Side-chain changes in a minibinder against a Sphingomonadaceae nucleic acid-binding protein

The target was a nucleic acid-binding protein from Sphingomonadaceae. Its site was largely helical, with nonpolar side chains lying among charged and polar ones, and the binder was a helical protein of 90 residues.

Target sequence: MKGNERFLLNTDVLFETRRASMHPNVARFLKETSADRLFLSPLSLGELRRQARDLREIEPETAARFENWLDEAKAYFEERFLAVDGDVAEAWSAVRTDGIRSVTASLIAATAASNNLILLTRNAKEATGMNVRTLNPWHTAYRTRPAPSTGDAS

Starting binder sequence: SGASIEELNEFIKEYNSIVAASDYISDDETVEMIKELMKKMKKLVKDSGSKKAYRMYKKIKKLLDNGETNVDFLFDFVAILNRILRKAIQ

Structure prediction before any mutation:
Amino acid sequence: MKGNERFLLNTDVLFETRRASMHPNVARFLKETSADRLFLSPLSLGELRRQARDLREIEPETAARFENWLDEAKAYFEERFLAVDGDVAEAWSAVRTDGIRSVTASLIAATAASNNLILLTRNAKEATGMNVRTLNPWHTAYRTRPAPSTGDAS
Amino acid sequence: SGASIEELNEFIKEYNSIVAASDYISDDETVEMIKELMKKMKKLVKDSGSKKAYRMYKKIKKLLDNGETNVDFLFDFVAILNRILRKAIQ
């Protein structure tokens, strides 16, 4: 991988970093990429905050751990957030949607395009038609499946 | 409860199969498989008598009805539902 390339973590990649048993290919990519080349959209934090908020009424201890993790992620990336500014909005205006992709996902992709970043995502289809390069960090030669659900208490 | 642990274990196996398949099929196809799993689990959720399981089931169904396409969110929430059901059925 070229040493000057910069990446925007899509929400799915950020969410994977929460896991104690992160997918080994994702973990390897993040370990091999210096932190100053990794960026976030505040929209990704917002998406995850909404999910944690919804979970709070069902599983409050799990939601609290999730919210604490989000606070840590926010602090870690604080200066590496990329605003949704006028340039991002202009890039987004050219995006055609088929009604399946969320507006938030499209704005995150437009953030990467506007800032000339590679979008890290498991689902490159969400960037189709955006003239942005994508990299799927799960799709290296040694990827494994996500940890199965066993229903085990933790 | 009236719910069967053997039935839950069958649904967990189906869940794990969907996760494995998701690497090789589209997200739309994965979402449809999750929808079908949730339909099958409705009776088990009811039979469990668990208010938490019912509320988690309804949240997943609402996400699916609203067109949620982030399959990792859906997988995580189904895993939480499975964990709640195991505790309720024990």
């Amino acid at each position: 991988m070229k040493g000057n390339e910069r990446f925007l973590l899509n929400t799915d990649v950020l969410f994977e970093t929460r896991r104690a048993s992160m997918h080994p290919n994702v973990a390897r990519f993040l370990k091999e990429t210096s932190a100053d080349r990794l960026f976030l959209s505040p929209l990704s934090l917002g998406e995850l905050r909404r999910q944690a908020r919804d979970l709070r009424e069902i599983e409050p201890e799990t939601a609290a751990r999730f919210e604490n993790w989000l606070d840590e992620a926010k602090a870690y990336f604080e200066e590496r957030f990329l605003a949704v500014d006028g340039d991002v909005a202009e890039a987004w205006s050219a995006v055609r949607t088929d009604g399946i992709r969320s507006v938030t996902a499209s704005l995150i992709a437009a953030t990467a395009a506007s800032n000339n970043l590679i979008l890290l995502t498991r689902n490159a289809k969400e960037a189709t038609g955006m003239n942005v390069r994508t990299l799927n960090p799960w799709h290296t030669a040694y990827r494994t499946r996500p940890a199965p659900s066993t229903g085990d208490a933790s | 409860s009236g719910a069967s642990i053997e039935e839950l274990n069958e649904f967990i196996k189906e869940y794990n199969s969907i996760v494995a398949a998701s690497d090789y099929i589209s997200d739309d196809e994965t979402v449809e498989m999750i929808k079908e799993l949730m339909k099958k689990m409705k009776k088990l959720v009811k039979d469990s008598g668990s208010k938490k399981a019912y509320r988690m089931y309804k949240k997943i169904k609402k996400l699916l009805d609203n067109g949620e396409t982030n399959v990792d969110f859906l997988f995580d929430f189904v895993a939480i539902l499975n964990r709640i059901l195991r505790k309720a059925i024990q």

All structures and effects described here were predicted by computation, and none was tested in the laboratory. Each mutant was made from the incumbent, the best binder so far, and compared with it.

From what the model said, Phe77Tyr likely had no effect on binding. Either ring, on binder helix 4, rested against target Gln51. The pose shifted and binder Lys52 gained a salt bridge to target Glu59, but the hydroxyl brought no net benefit and was not kept.

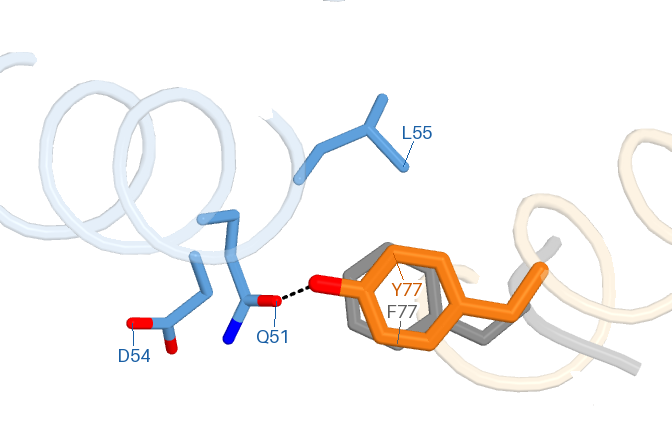
Phe77Tyr beside target Gln51, Asp54 and Leu55, with the old side chain gray, the new one orange and target residues blue. Only one of the repeated predictions is pictured each time, with dashes for its possible hydrogen bonds; the description keeps to bonds found in a majority of the models.

As for Tyr15Gln, the binder was predicted to bind about as well as before. Neither side chain at this helix 1 position made lasting contact with the target, which probably explained the indifference. Tyr15 stayed.

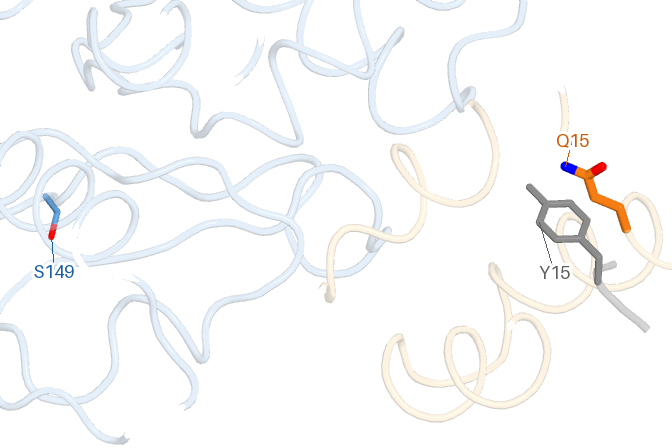
Tyr15Gln, shown with target Ser149.

Predicted binding after Asp72Gly improved, and this mutant became the incumbent. The aspartate on helix 4 had formed a salt bridge with target Arg122, whereas glycine only grazed target Phe15. However, Arg122 now engaged the binder through the Ser22 backbone, Asp27 and Val71. Giving up one salt bridge may have freed the arginine for a better set of partners.

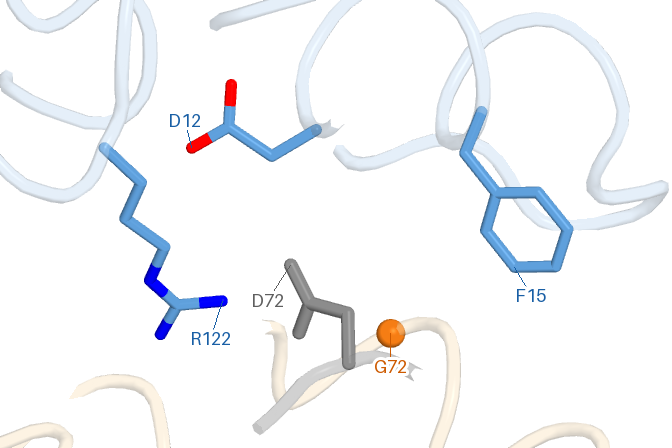
Asp72Gly with target Asp12, Phe15 and Arg122.

Consider Lys52Met + Phe73Gln. Relative to the incumbent, modelled affinity fell sharply, and the pair was dropped. Lys52 on helix 3 had paired with target Glu59, and Phe73 on helix 4 had lain against target Phe15, Leu48 and Gln51. The mutant could not be placed reliably on the target. A lost charge pair or a polar amide on a greasy patch could each have been responsible.

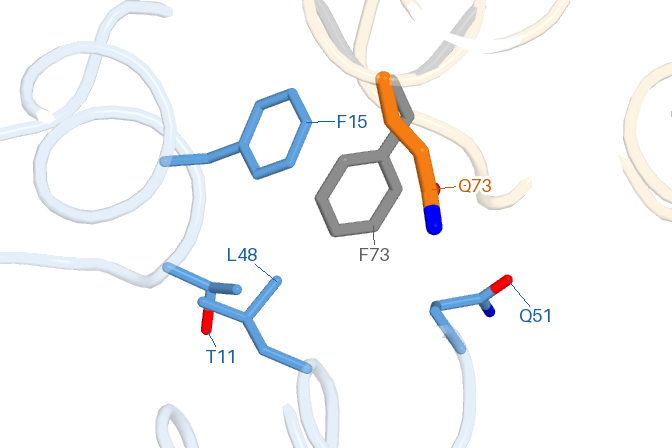
Phe73Gln, laid onto the earlier design's pose, with target Thr11, Phe15, Leu48 and Gln51.

According to the model, Asp23Glu + Asp27Gly likely left binding unchanged. On helix 1, Glu23 leaned on target His23 where aspartate had made a hydrogen bond. On helix 2, Gly27 gave up packing and a salt bridge with target Arg122, which also lost binder Val71. The contacts did not explain why these losses cost so little. Neither change was kept.

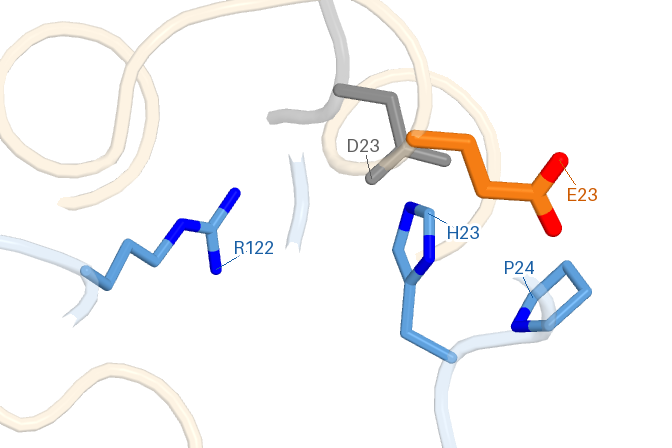
Asp23Glu with target His23, Pro24 and Arg122.

With Thr69Leu + Gly72Val, the binder ended up with about the same computed affinity, so the incumbent stood. Loop residue 69 lost its hydrogen bond to target Asn123 and merely brushed target Gln51, while Val72 settled against target Phe15 and Trp138. Binder Arg55 also lost its hydrogen bond to the target's Glu57 backbone. New packing may have offset the polar losses.

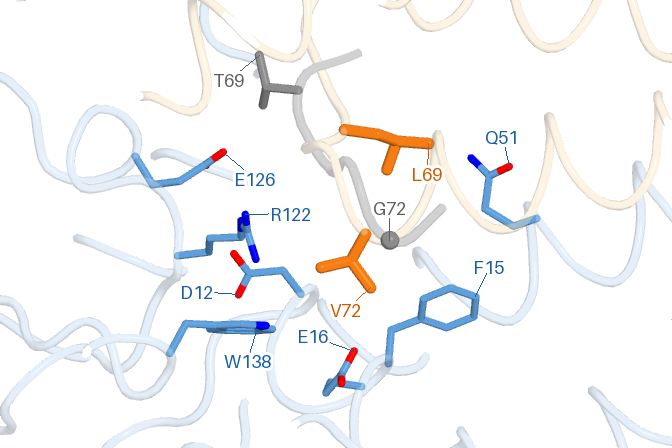
Thr69Leu + Gly72Val, with target residues including Phe15, Gln51, Arg122 and Trp138.

Binding after Asp23Asn was predicted to be reduced, and Asp23 stayed. Its hydrogen bond to target His23 gave way to glancing contacts with target His23, Arg122 and Trp138. Asparagine is similar in size but neutral, and glutamate had been tolerated in a double mutant, so negative charge probably mattered here.

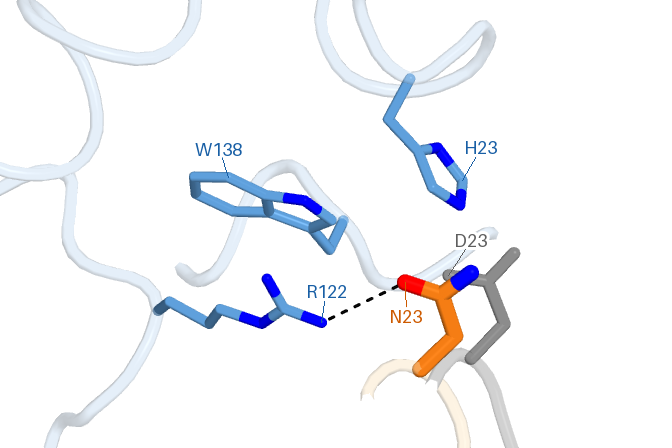
Asp23Asn with target His23, Arg122 and Trp138.

Take Asp76Ala + Arg83Asn. Expected affinity was neither raised nor lowered, and the pair was set aside. On helix 4, Ala76 still touched target Phe15 but lost the salt bridge to target Arg18, and Asn83 lost the hydrogen bond to target Thr62. Such polar links may have been worth little, since water competes for the same groups.

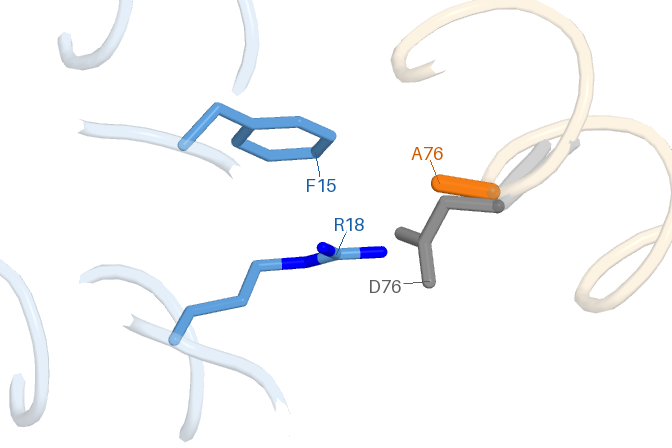
Asp76Ala with target Phe15 and Arg18.

The model indicated that Asn70Val likely made no difference to binding. This loop residue extended its contact from target Asp12 to Thr11 and Phe15 as well, and binder Lys52 and Glu68 gained packing. Meanwhile binder Asp27 approached the like charge of target Asp12, and binder Val71 left target Arg122. These effects perhaps cancelled, and Asn70 remained.

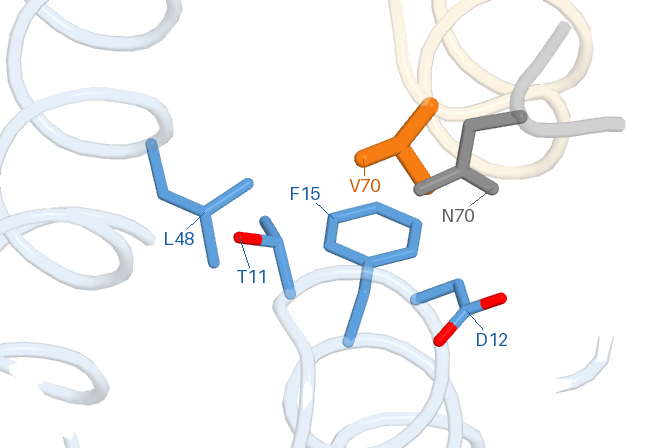
Asn70Val with target Thr11, Asp12, Phe15 and Leu48.

As for Ala20Glu + Phe73Ile, the binder ended up binding better in the prediction, and both changes were carried forward. Position 20 on helix 1 had no persistent target contact before or after. Ile73 held target Phe15 and Leu48 but let go of Gln51, and binder Val71 lost target Arg122. A smaller aliphatic group may have fitted better than the ring, although this pair alone could not assign the credit.

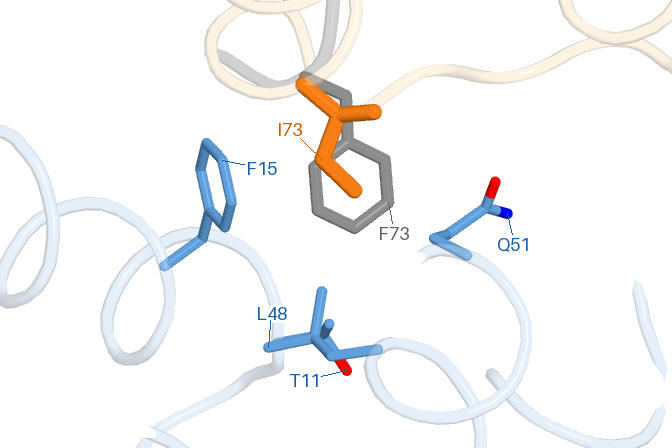
Phe73Ile with target Thr11, Phe15, Leu48 and Gln51.

Computed binding after Ile73Leu improved, giving a new incumbent. Leucine stayed on target Phe15 and exchanged target Leu48 for Gln51. Because the two side chains are isomers, the gain probably came from shape, or from leucine's greater preference for a helix.

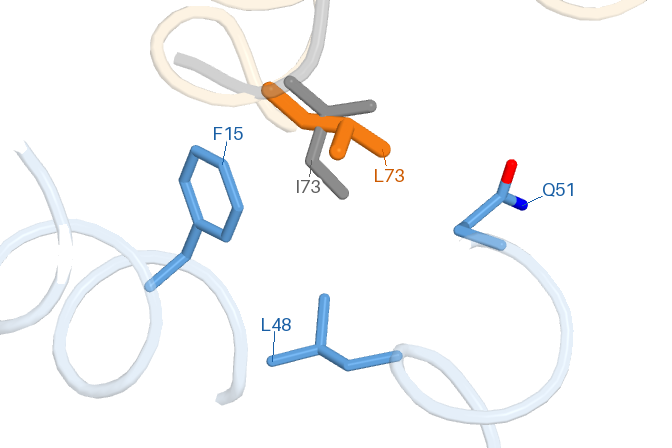
Ile73Leu with target Phe15, Leu48 and Gln51.

Consider the reversion Glu20Ala. Predicted affinity stayed level with the incumbent's, and Glu20 was retained. Again neither residue engaged the target, which suggested that the earlier paired gain had come mainly from position 73.

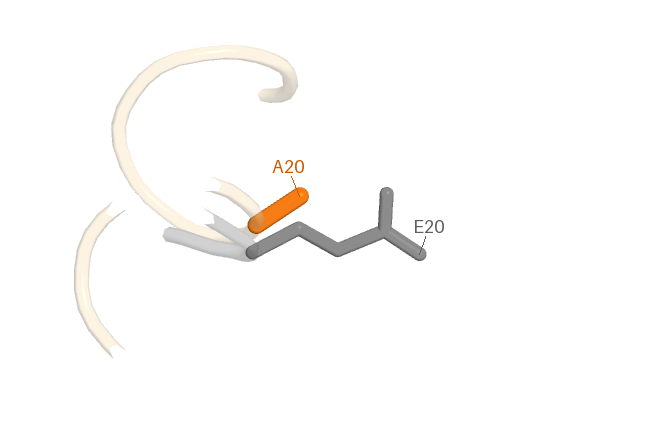
Glu20Ala, with no target residue near enough to be drawn.

From what the model said, Asn70Trp likely diminished binding, and it was discarded. The indole left target Asp12 for Thr11, Glu47 and Leu48. Binder Thr69 gained a hydrogen bond to target Asn123, while binder Asp27 neared target Asp12. Valine had brought the same acids together without a net penalty, so tryptophan's bulk was the likelier cause.

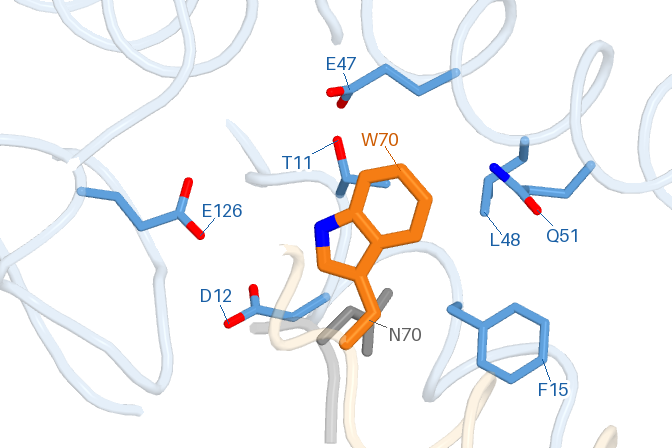
Asn70Trp, with target residues including Thr11, Asp12, Glu47 and Leu48.

With Lys59Leu, the binder was expected to bind better, and the change was adopted. On helix 3, lysine had made a hydrogen bond to target Gln51 and a salt bridge to target Asp54. Leucine instead nestled against target Asp54, Leu55 and Ile58, and binder Phe77 also reached Leu55. The broader nonpolar contact apparently outweighed both the lost polar bonds and a new closeness between binder Asp27 and target Asp12.

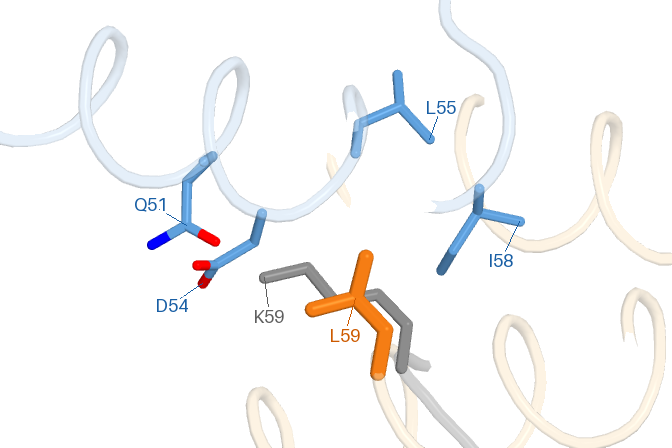
Lys59Leu with target Gln51, Asp54, Leu55 and Ile58.

Modelled binding after Asp27Val improved, and valine was kept. The aspartate had formed a salt bridge with target Arg122 but sat near the negative target Asp12. Valine packed against target Arg122 and Asn123, and binder Asp23 regained its hydrogen bond to target His23. Removing repulsion while preserving packing was a plausible reason, since glycine, tried in an earlier pair, had offered no such contact.

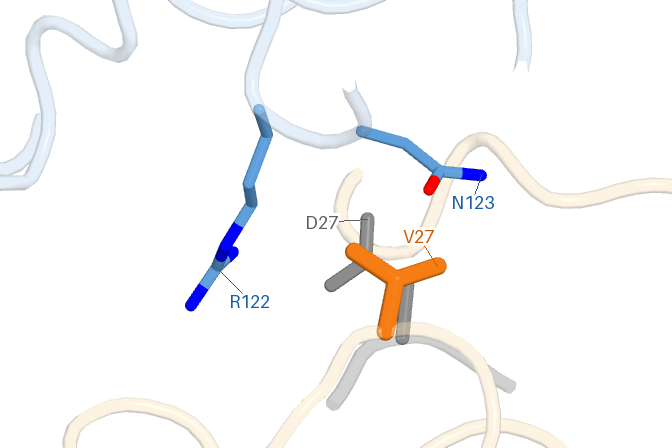
Asp27Val with target Arg122 and Asn123.

This last mutant was the best overall and was predicted to bind far better than the start. It differed from the start by Ala20Glu + Asp27Val + Lys59Leu + Asp72Gly + Phe73Leu.

Final binder sequence: SGASIEELNEFIKEYNSIVEASDYISVDETVEMIKELMKKMKKLVKDSGSKKAYRMYKLIKKLLDNGETNVGLLFDFVAILNRILRKAIQ

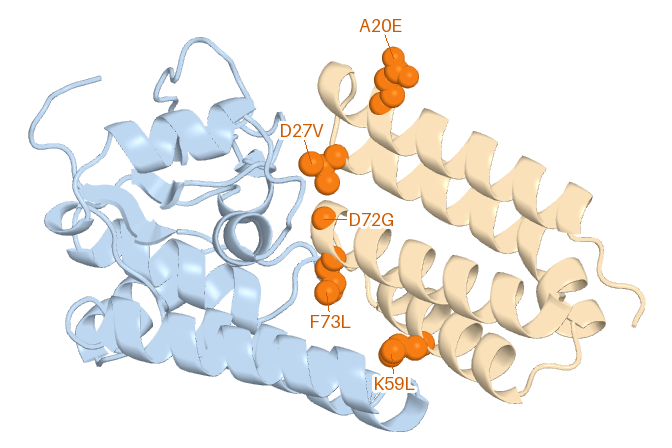
The final complex, with the target pale blue, the binder pale orange and side chains that differ from the start as orange spheres.

Taken together, the predictions favored medium-sized aliphatic side chains on the target's nonpolar patches: leucine at binder position 73 against target Phe15, and leucine at 59 against target Leu55 and Ile58, supported by binder Met56, Phe77 and Ile80. Around target Arg122 and His23, they favored an acid at binder position 23, valine at 27 and a small uncharged residue at 72. Binder Asp76 paired with target Arg18 and Arg19, though alanine was tolerated there in a double mutant, and positions 15 and 20 seemed to matter little.

The predictions argued against a neutral amide at binder position 23, a bulky ring at 70, an acid close to target Asp12, and making position 73 polar while also removing the charge of Lys52. On this surface, well-fitted packing often appeared more valuable than an individual salt bridge.